# Designing a minibinder against Salmonella SapB

The target was the peptide transport system permease protein SapB from Salmonella enterica I.

Target sequence: MGYKASAMGKWSTAIGSYSQSTGDSSLALGVKSVSAGDRAIAMGASSSASGSYSMAMGVYANSSGAKSVALGYKSVASGATSSALGYQATASGDDSAAFGNGAKAIGTNSVALGSGSVAQEDNSVAVGNSTTQRQITYVAKGDIAPLRGRHRHLQ

Starting binder sequence: DEALRRVIEILKELNELVNSGNLDLETFSPVREEVDELKAEYPDYPHVHTLVEAMDQVEVVLRMAASQ

A model of the two together, with the target as the first chain:
């Protein structure tokens, strides 16, 4: 425990000065950490896990989406079932994933991989942004998308 | 208690990997093994359930990154 630590949820644990664990079965570890979601885990100074079953780890990490995971300094996972992994990574789309320093997964079911990558479109994978582009290697060629782009458009 | 202590230790290990930029499938594997052991010993502990689901999500992302 710490000075003004508050464990108010049933079976909750708050450790660290000014930490607050208000969700049931929630865990808040670190100075000013807040775990308000039921079964949420917040670890790190000023971290916040307000989504039910969410996990926020890192100074100022924020997991507000249900079942979201935010790992890293100032990472933000606000989409339901979203994952933001890395320094200032952001996953705001539902079912989205951002991995890398400053990666942003905005679209629903989108994935941003690599530093600075931005996945704005739903159901997309981005490995770069408008100014930083990356090659993808060792990908087997497939015919998965010929009907949408090639056949309809060319005819 | 013992389950809480182990959860905290696992979280500290993961935090170090994230902060150092050292998180990949190889460095994640020991963390995942520890979480799986904890799940086997404390299957109904809520923090363990949350941790397991979070590790599932992390592993998916790391596997996607490794294929690139």
């Amino acid at each position: 425990m710490g000075y003004k630590a508050s464990a108010m949820g049933k079976w909750s644990t708050a450790i660290g000065s000014y930490s607050q664990s208000t969700g049931d079965s929630s865990l808040a570890l670190g100075v000013k950490s807040v775990s308000a979601g039921d079964r949420a885990i917040a670890m790190g100074a000023s971290s916040s896990a307000s989504g039910s079953y969410s996990m926020a780890m890192g100074v100022y990490a924020n997991s507000s989406g249900a079942k979201s995971v935010a790992l890293g300094y100032k990472s933000v996972a606000s989409g339901a079932t979203s994952s933001a992994l890395g320094y200032q990574a952001t996953a705001s789309g539902d079912d989205s994933a951002a991995f890398g320093n400053g990666a942003k997964a905005i679209g629903t079911n989108s994935v941003a991989l690599g530093s600075g990558s931005v996945a704005q479109e739903d159901n997309s994978v981005a490995v770069g942004n408008s100014t930083t582009q990356r090659q993808i290697t060792y990908v087997a060629k497939g015919d998965i998308a010929p009907l949408r782009g090639r056949h309809r458009h060319l005819q | 208690d013992e389950a809480l202590r182990r959860v905290i230790e696992i979280l500290k290990e993961l935090n170090e990997l994230v902060n150092s930029g050292n998180l990949d499938l190889e460095t994640f594997s020991p963390v995942r093994e520890e979480v799986d052991e904890l799940k086997a010993e404390y299957p109904d502990y809520p923090h363990v359930h949350t941790l397991v689901e979070a590790m599932d999500q992390v592993e998916v992302v790391l596997r996607m990154a490794a294929s690139q």

All structures here were computed rather than measured, so every effect on binding should be read as a prediction.

## Candidate 1

With Lys12 to Glu and Ala65 to Arg, the binder's predicted affinity sank below that of its parent, the starting design. The new side chains still rested on target Met43 and Phe99, respectively, but binder Leu11 lost target Met55 and binder Val58 lost target Leu85. This lost hydrophobic packing may explain the decline.

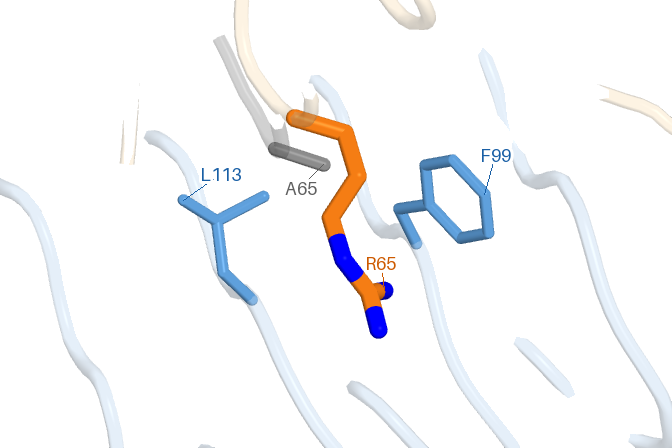
Ala65 to Arg, with the old side chain in gray, the new one in orange, and target Phe99 and Leu113 in blue. Each close-up shows one of several predicted models, with close polar atoms joined by dashes; a bond that most other predictions lack is treated as absent in the text.

## Candidate 2

This candidate combined Val18 to Phe, Leu62 to Phe and Ala65 to Tyr, and was predicted to bind more weakly than the parent. Phe18 kept target Leu71 and added Gly72 and Gly86, while the other new rings stayed on target Phe99. Binder Leu11 traded target Met55 for Ile41. Together, the larger side chains brought no benefit.

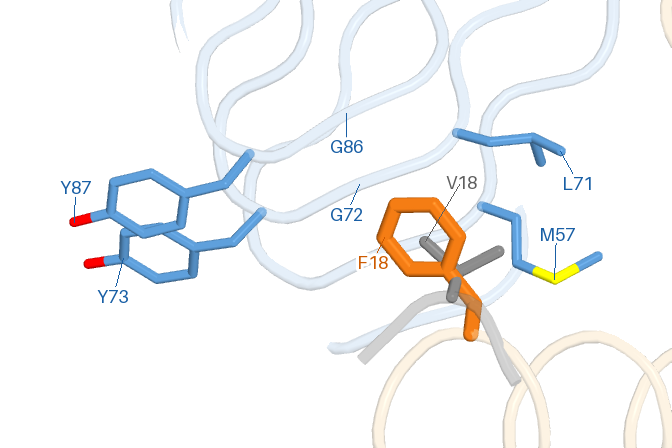
Val18 to Phe near target Met57, Leu71, Gly72 and Gly86.

## Candidate 3

For Lys12 to Arg and Ala65 to Pro, the prediction was, in short, worse binding. Arg12 lay against target Met43 as lysine had, but Pro65 lost alanine's contact with target Phe99. Proline lacks a backbone hydrogen-bond donor and may have distorted the end of helix 3, where binder Ser67 now met Phe99.

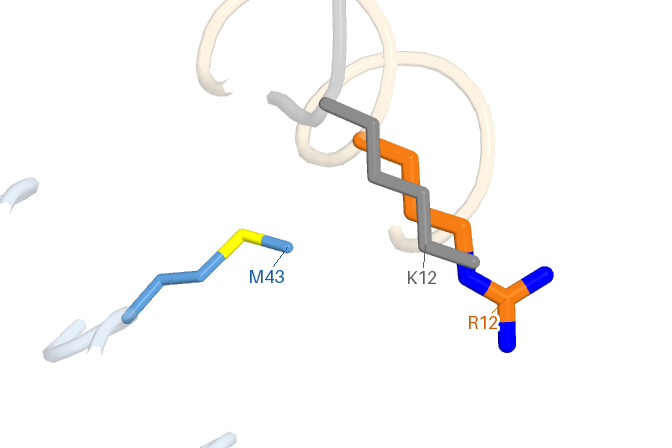
Lys12 to Arg beside target Met43.

## Candidate 4

With Gln57 to Glu and Val61 to Ala introduced, computed affinity fell sharply. In the parent's helix 3, Gln57 hydrogen-bonded to target Ser83 and the Ser82 backbone, and Val61 touched target Leu85 and Phe99. Glutamate lacks glutamine's donor group and alanine covers less surface, but the candidate could not be placed reliably, so these explanations remained tentative.

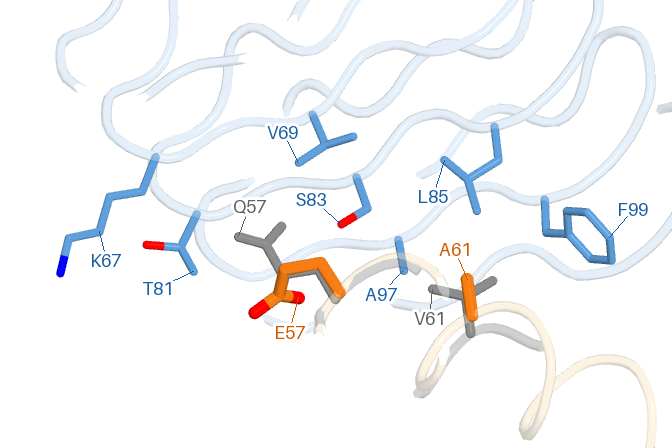
Gln57 to Glu and Val61 to Ala, overlaid on the parent's pose, near target Val69, Ser83, Leu85 and Phe99.

## Candidate 5

With His47 to Arg and Glu53 to Asp, modelled binding came out stronger than for the parent. His47, early in helix 3, had bonded to the target's Ser25 backbone and touched Ser26 and Leu27. In a shifted pose, Arg47 lay against target Trp11 and hydrogen-bonded to Thr13 and the backbones of Trp11 and Ser12. Its long, donor-rich side chain plausibly suited that loop.

Glu53 had only grazed target Lys67, whereas Asp53 formed a salt bridge with target Arg39. Either replacement could have driven the gain, and both passed into the new parent.

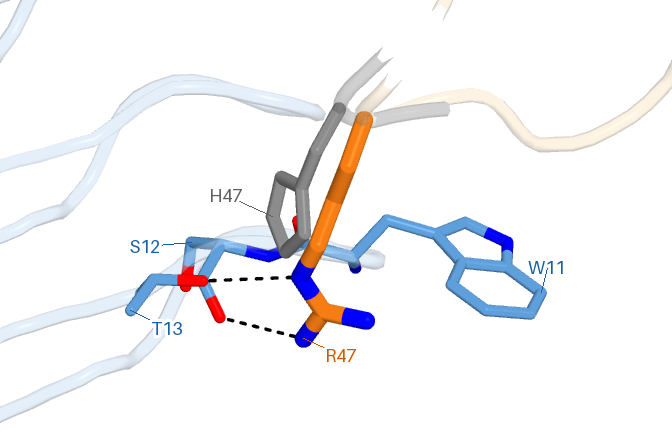
His47 to Arg beside target Trp11, Ser12 and Thr13, with the old binder overlaid on the new pose.

## Candidate 6

Carrying Lys12 to Glu, the binder was predicted to bind better than the parent, and took its place. Both side chains reached from helix 1 to target Met43, so the contacts did not explain the gain. The same replacement had lost in candidate 1, which suggested that Arg65 or the earlier pose had masked its value.

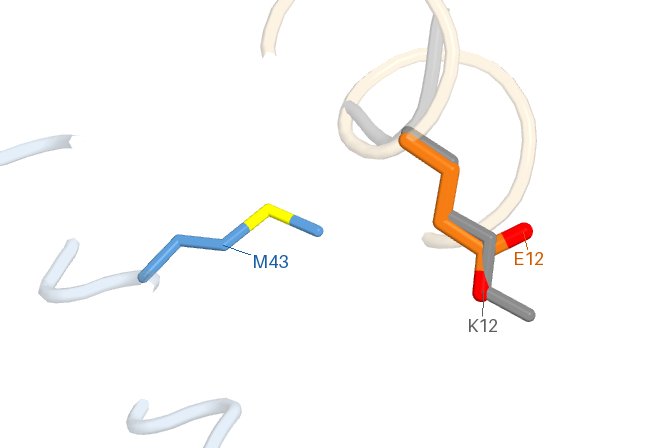
Lys12 to Glu beside target Met43.

## Candidate 7

The expected affinity of the Leu14 to Gly and Asp53 to Arg variant sank far below the parent's. Gly14 kept little of leucine's contact with target Met57, and glycine also tends to destabilize helices. Arg53 gave up the salt bridge to target Arg39 and lay against target Lys67, probably an unfavorable pairing of positive charges.

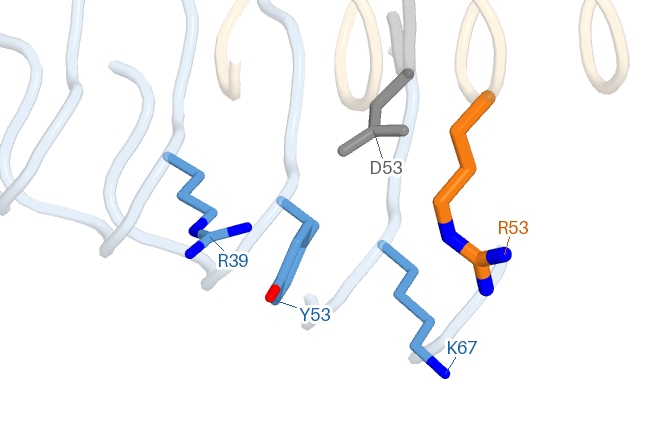
Asp53 to Arg among target Arg39, Tyr53 and Lys67.

## Candidate 8

Leu11 to Ile and Arg47 to Met were evaluated together, and predicted binding was much weaker. No dependable pose emerged. In the parent, Leu11 sat on target Ile41 and Met43, and Arg47 bonded to the target's Trp11 loop. Methionine cannot donate those hydrogen bonds, which may have contributed.

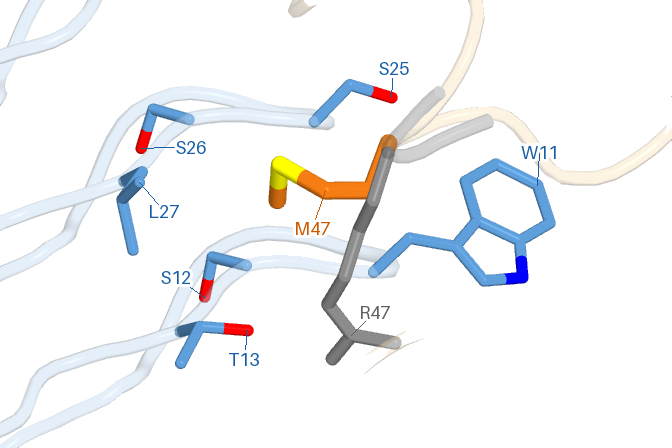
Arg47 to Met with target Trp11, Ser12, Thr13 and Leu27.

## Candidate 9

In brief, Leu14 to Ile, Ala65 to Val and Gln68 to Glu gave far worse predicted binding. Ile14 retained target Met57 and Val65 retained target Phe99, but Glu68 let go of target Leu113, and binder Val61 lost Phe99. Isoleucine and valine branch close to the backbone and may also have suited the helices less well.

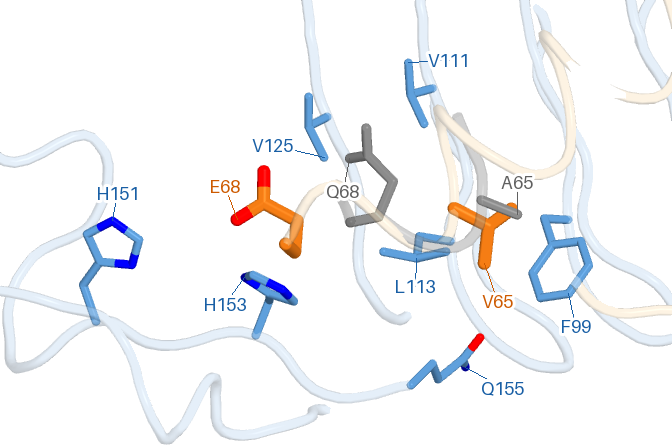
Gln68 to Glu and Ala65 to Val near target Phe99, Val111 and Leu113.

## Candidate 10

Once Ala54 to Val and Ala65 to Thr were introduced, modelled affinity fell steeply. Ala54 had only brushed target Ile41 and Met55, whereas Val54 pressed on target Met55 and Val69. Thr65 stayed on target Phe99. Binder Arg47, however, lost its packing on target Trp11 and its bond to Ser12, so added bulk may have disturbed contacts further along the helix.

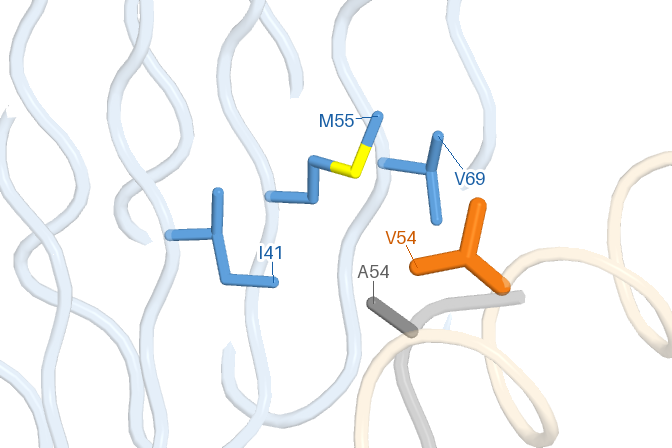
Ala54 to Val among target Ile41, Met55 and Val69.

## Candidate 11

With Leu4 to Ala, Val18 to Met and Gln68 to Glu, computed binding came out far weaker than for the parent. There, Leu4 had touched target Thr13, Val18 target Met57 and Leu71, and Gln68 target Leu113. The candidate's placement was too uncertain to show which contacts survived.

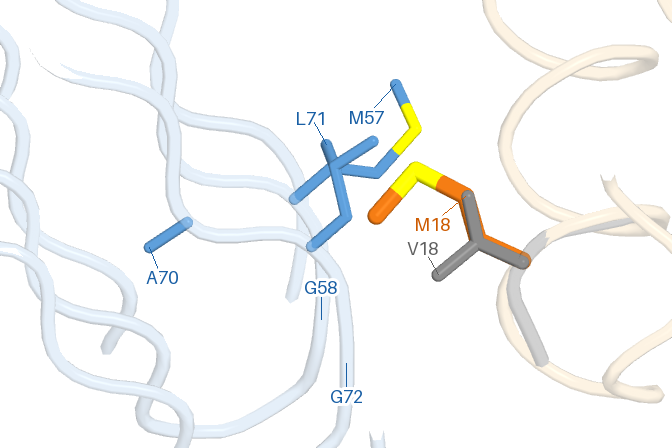
Val18 to Met, overlaid on the parent's pose, near target Met57, Gly58 and Leu71.

## Candidate 12

Carrying Leu11 to Ile and Arg47 to Tyr, the binder was expected to bind much worse than the parent. The pose shifted, and position 11 exchanged target Ile41 for Met57 while keeping Met43. Tyr47 hydrogen-bonded to target Trp11, Thr13 and Ser26, but packed along Ser25 to Leu27 instead of Trp11. Hydrogen bonding at position 47 was evidently not enough to sustain this pair.

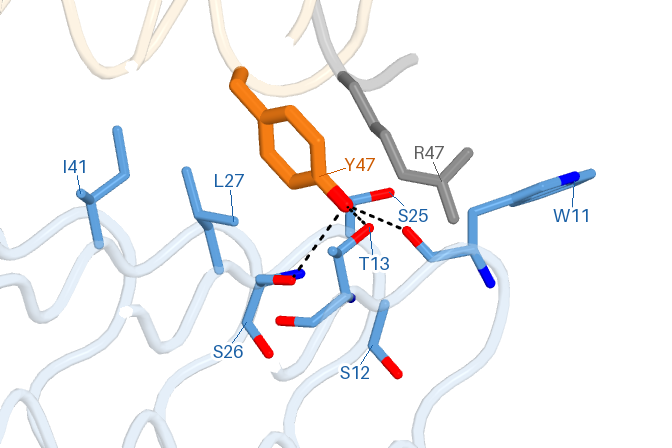
Arg47 to Tyr among target Trp11, Thr13, Ser25, Ser26 and Leu27.

## Candidate 13

The variant with Leu11 to Met, Asp53 to Glu and Met64 to Ile had a predicted affinity far below the parent's. Met11 added target Leu29 to leucine's contacts, and Ile64 stayed on target Phe99. Glu53 rested on target Tyr53 without bridging to Arg39, suggesting that side-chain length mattered as well as charge.

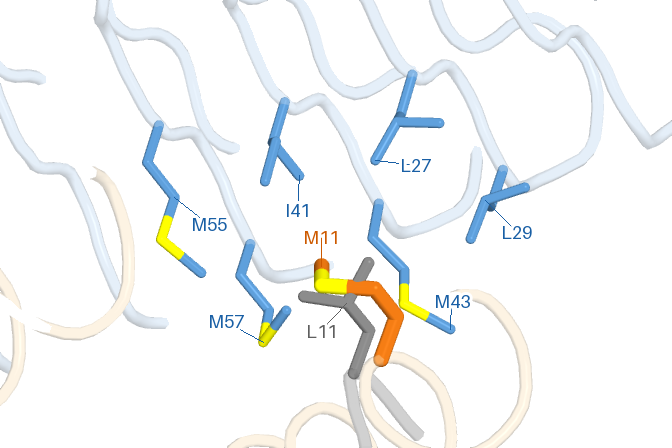
Leu11 to Met among target Leu29, Ile41 and Met43.

## Candidate 14

This candidate paired Leu14 to Met with Arg47 to Phe, and was modelled as binding far more weakly. Met14 kept leucine's contact with target Met57. Phe47 lay along target Ser25, Ser26 and Leu27, with no donor group to replace arginine's bonds to the Trp11 loop, a plausible source of the loss.

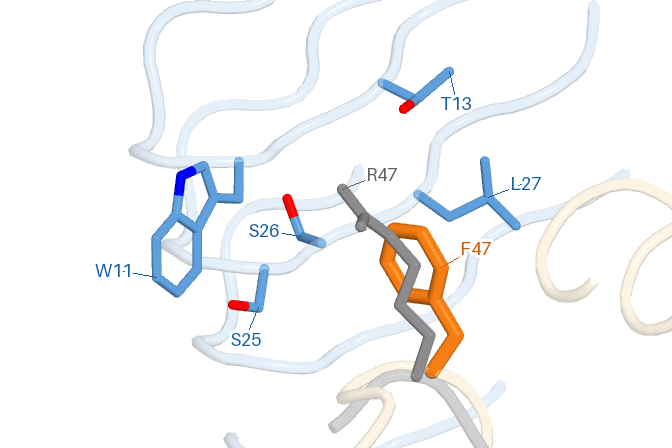
Arg47 to Phe near target Trp11, Ser25, Ser26 and Leu27, with the old binder overlaid on the new pose.

## Candidate 15

For Asp1 to Ser, Asn15 to Met and Val60 to Ala, the prediction was better binding. Positions 1 and 60 had no lasting target contact before or after. Met15, in helix 1, touched target Met43 and Met57 just as asparagine had, but its nonpolar side chain may have matched them better. Its contribution was not isolated, and all three replacements entered the new parent.

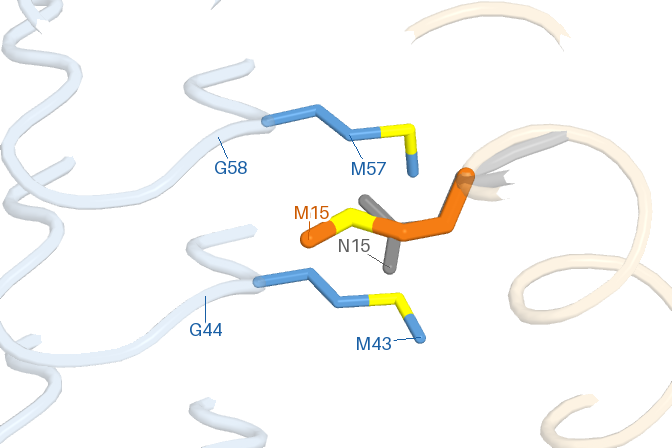
Asn15 to Met beside target Met43, Gly44, Met57 and Gly58.

## Candidate 16

With Leu14 to Phe, Asp53 to Glu and Ala65 to Ile introduced, predicted affinity dropped greatly. Phe14 reached target Leu71 as well as Met57, and Ile65 remained on target Phe99. Glu53 kept target Tyr53 but again lacked the Arg39 salt bridge, a loss that may have outweighed the extra packing.

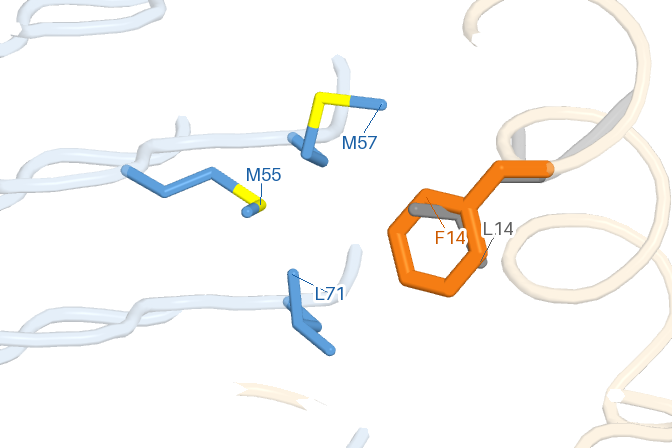
Leu14 to Phe near target Met55, Met57 and Leu71.

## Candidate 17

With Ser29 to Ala, computed binding came out about equal to the parent's. Neither side chain at this helix 2 position engaged the target steadily, which fitted the neutral result. The parent kept Ser29.

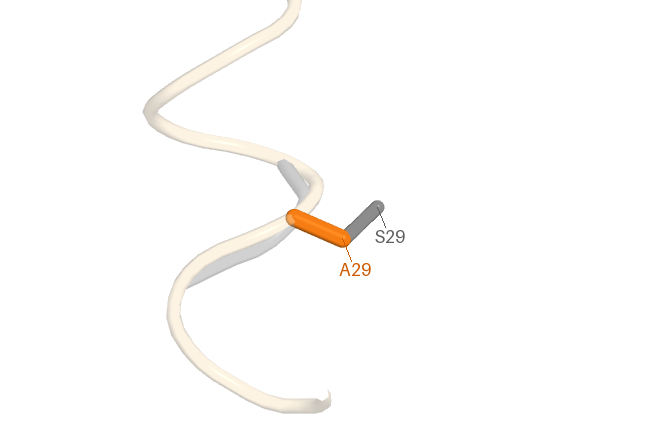
Ser29 to Ala, with no target residue close enough to draw.

## Candidate 18

Carrying Pro46 to Tyr and Ala54 to Trp, the binder was predicted to bind far worse. Tyr46 stayed on target Trp11. Where Ala54 had touched target Ile41, tryptophan spread across target Arg39 to Ile41 and Tyr53 to Met55. The pose shifted, binder Tyr45 lost Trp11, and binder Arg47 lost its bond to target Ser12, as though the large ring had displaced the helix.

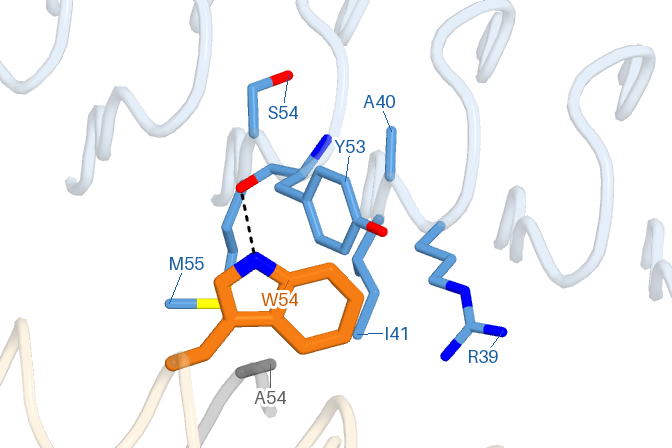
Ala54 to Trp among target Arg39, Ile41, Tyr53 and Met55.

## Candidate 19

The modelled affinity of the Thr50 to Ile and Asp53 to Glu variant sank far below the parent's. Ile50 still touched target Arg39 and Ile41 but lost Leu27 and threonine's hydrogen bond to the Ser25 backbone. Glu53 lost the salt bridge and scarcely reached target Tyr53. Either missing polar interaction could have been costly.

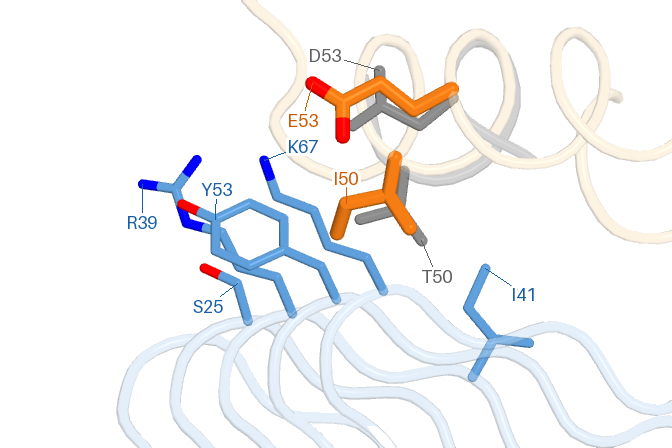
Thr50 to Ile and Asp53 to Glu near target Ser25, Arg39, Ile41 and Tyr53, with the old binder overlaid on the new pose.

## What the predictions favored

The best design was candidate 15, which had a confidently modelled interface and far better predicted binding than the start. It carried Asp1 to Ser, Lys12 to Glu, Asn15 to Met, His47 to Arg, Glu53 to Asp and Val60 to Ala.

Final binder sequence: SEALRRVIEILEELMELVNSGNLDLETFSPVREEVDELKAEYPDYPRVHTLVDAMDQVEAVLRMAASQ

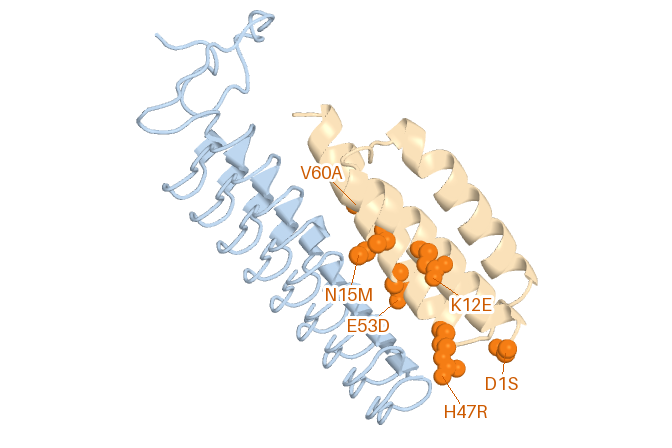
The final complex, with the target in pale blue, the binder in pale orange and the side chains that differ from the start as orange spheres.

The predictions favored mostly nonpolar side chains of moderate size against the target's hydrophobic strands. In helix 1, binder Leu11, Leu14, Met15 and Val18 covered target Ile41, Met43, Met57 and Leu71. Beside them, binder Glu12 was the only replacement shown to help on its own. In helix 3, binder Val58 and Val61 met target Met55 and Val69, while binder Met64 and Ala65 met target Phe99.

Along the target's loops, the predictions favored specific polar partners: binder Arg47 for the Trp11 loop, Thr50 for the target's Ser25 backbone, the short acid Asp53 for target Arg39, and Gln57 for the target's Tyr53 and Lys67 backbones.

The predictions disfavored designs that enlarged binder Ala54 or Ala65, exchanged Leu11 or Leu14, or replaced those polar partners, even with a change as mild as Asp53 to Glu. These replacements always came with others, so their individual costs remained uncertain. Taken together, they argued against adding bulk at the expense of the hydrogen bonds and salt bridge along the loops.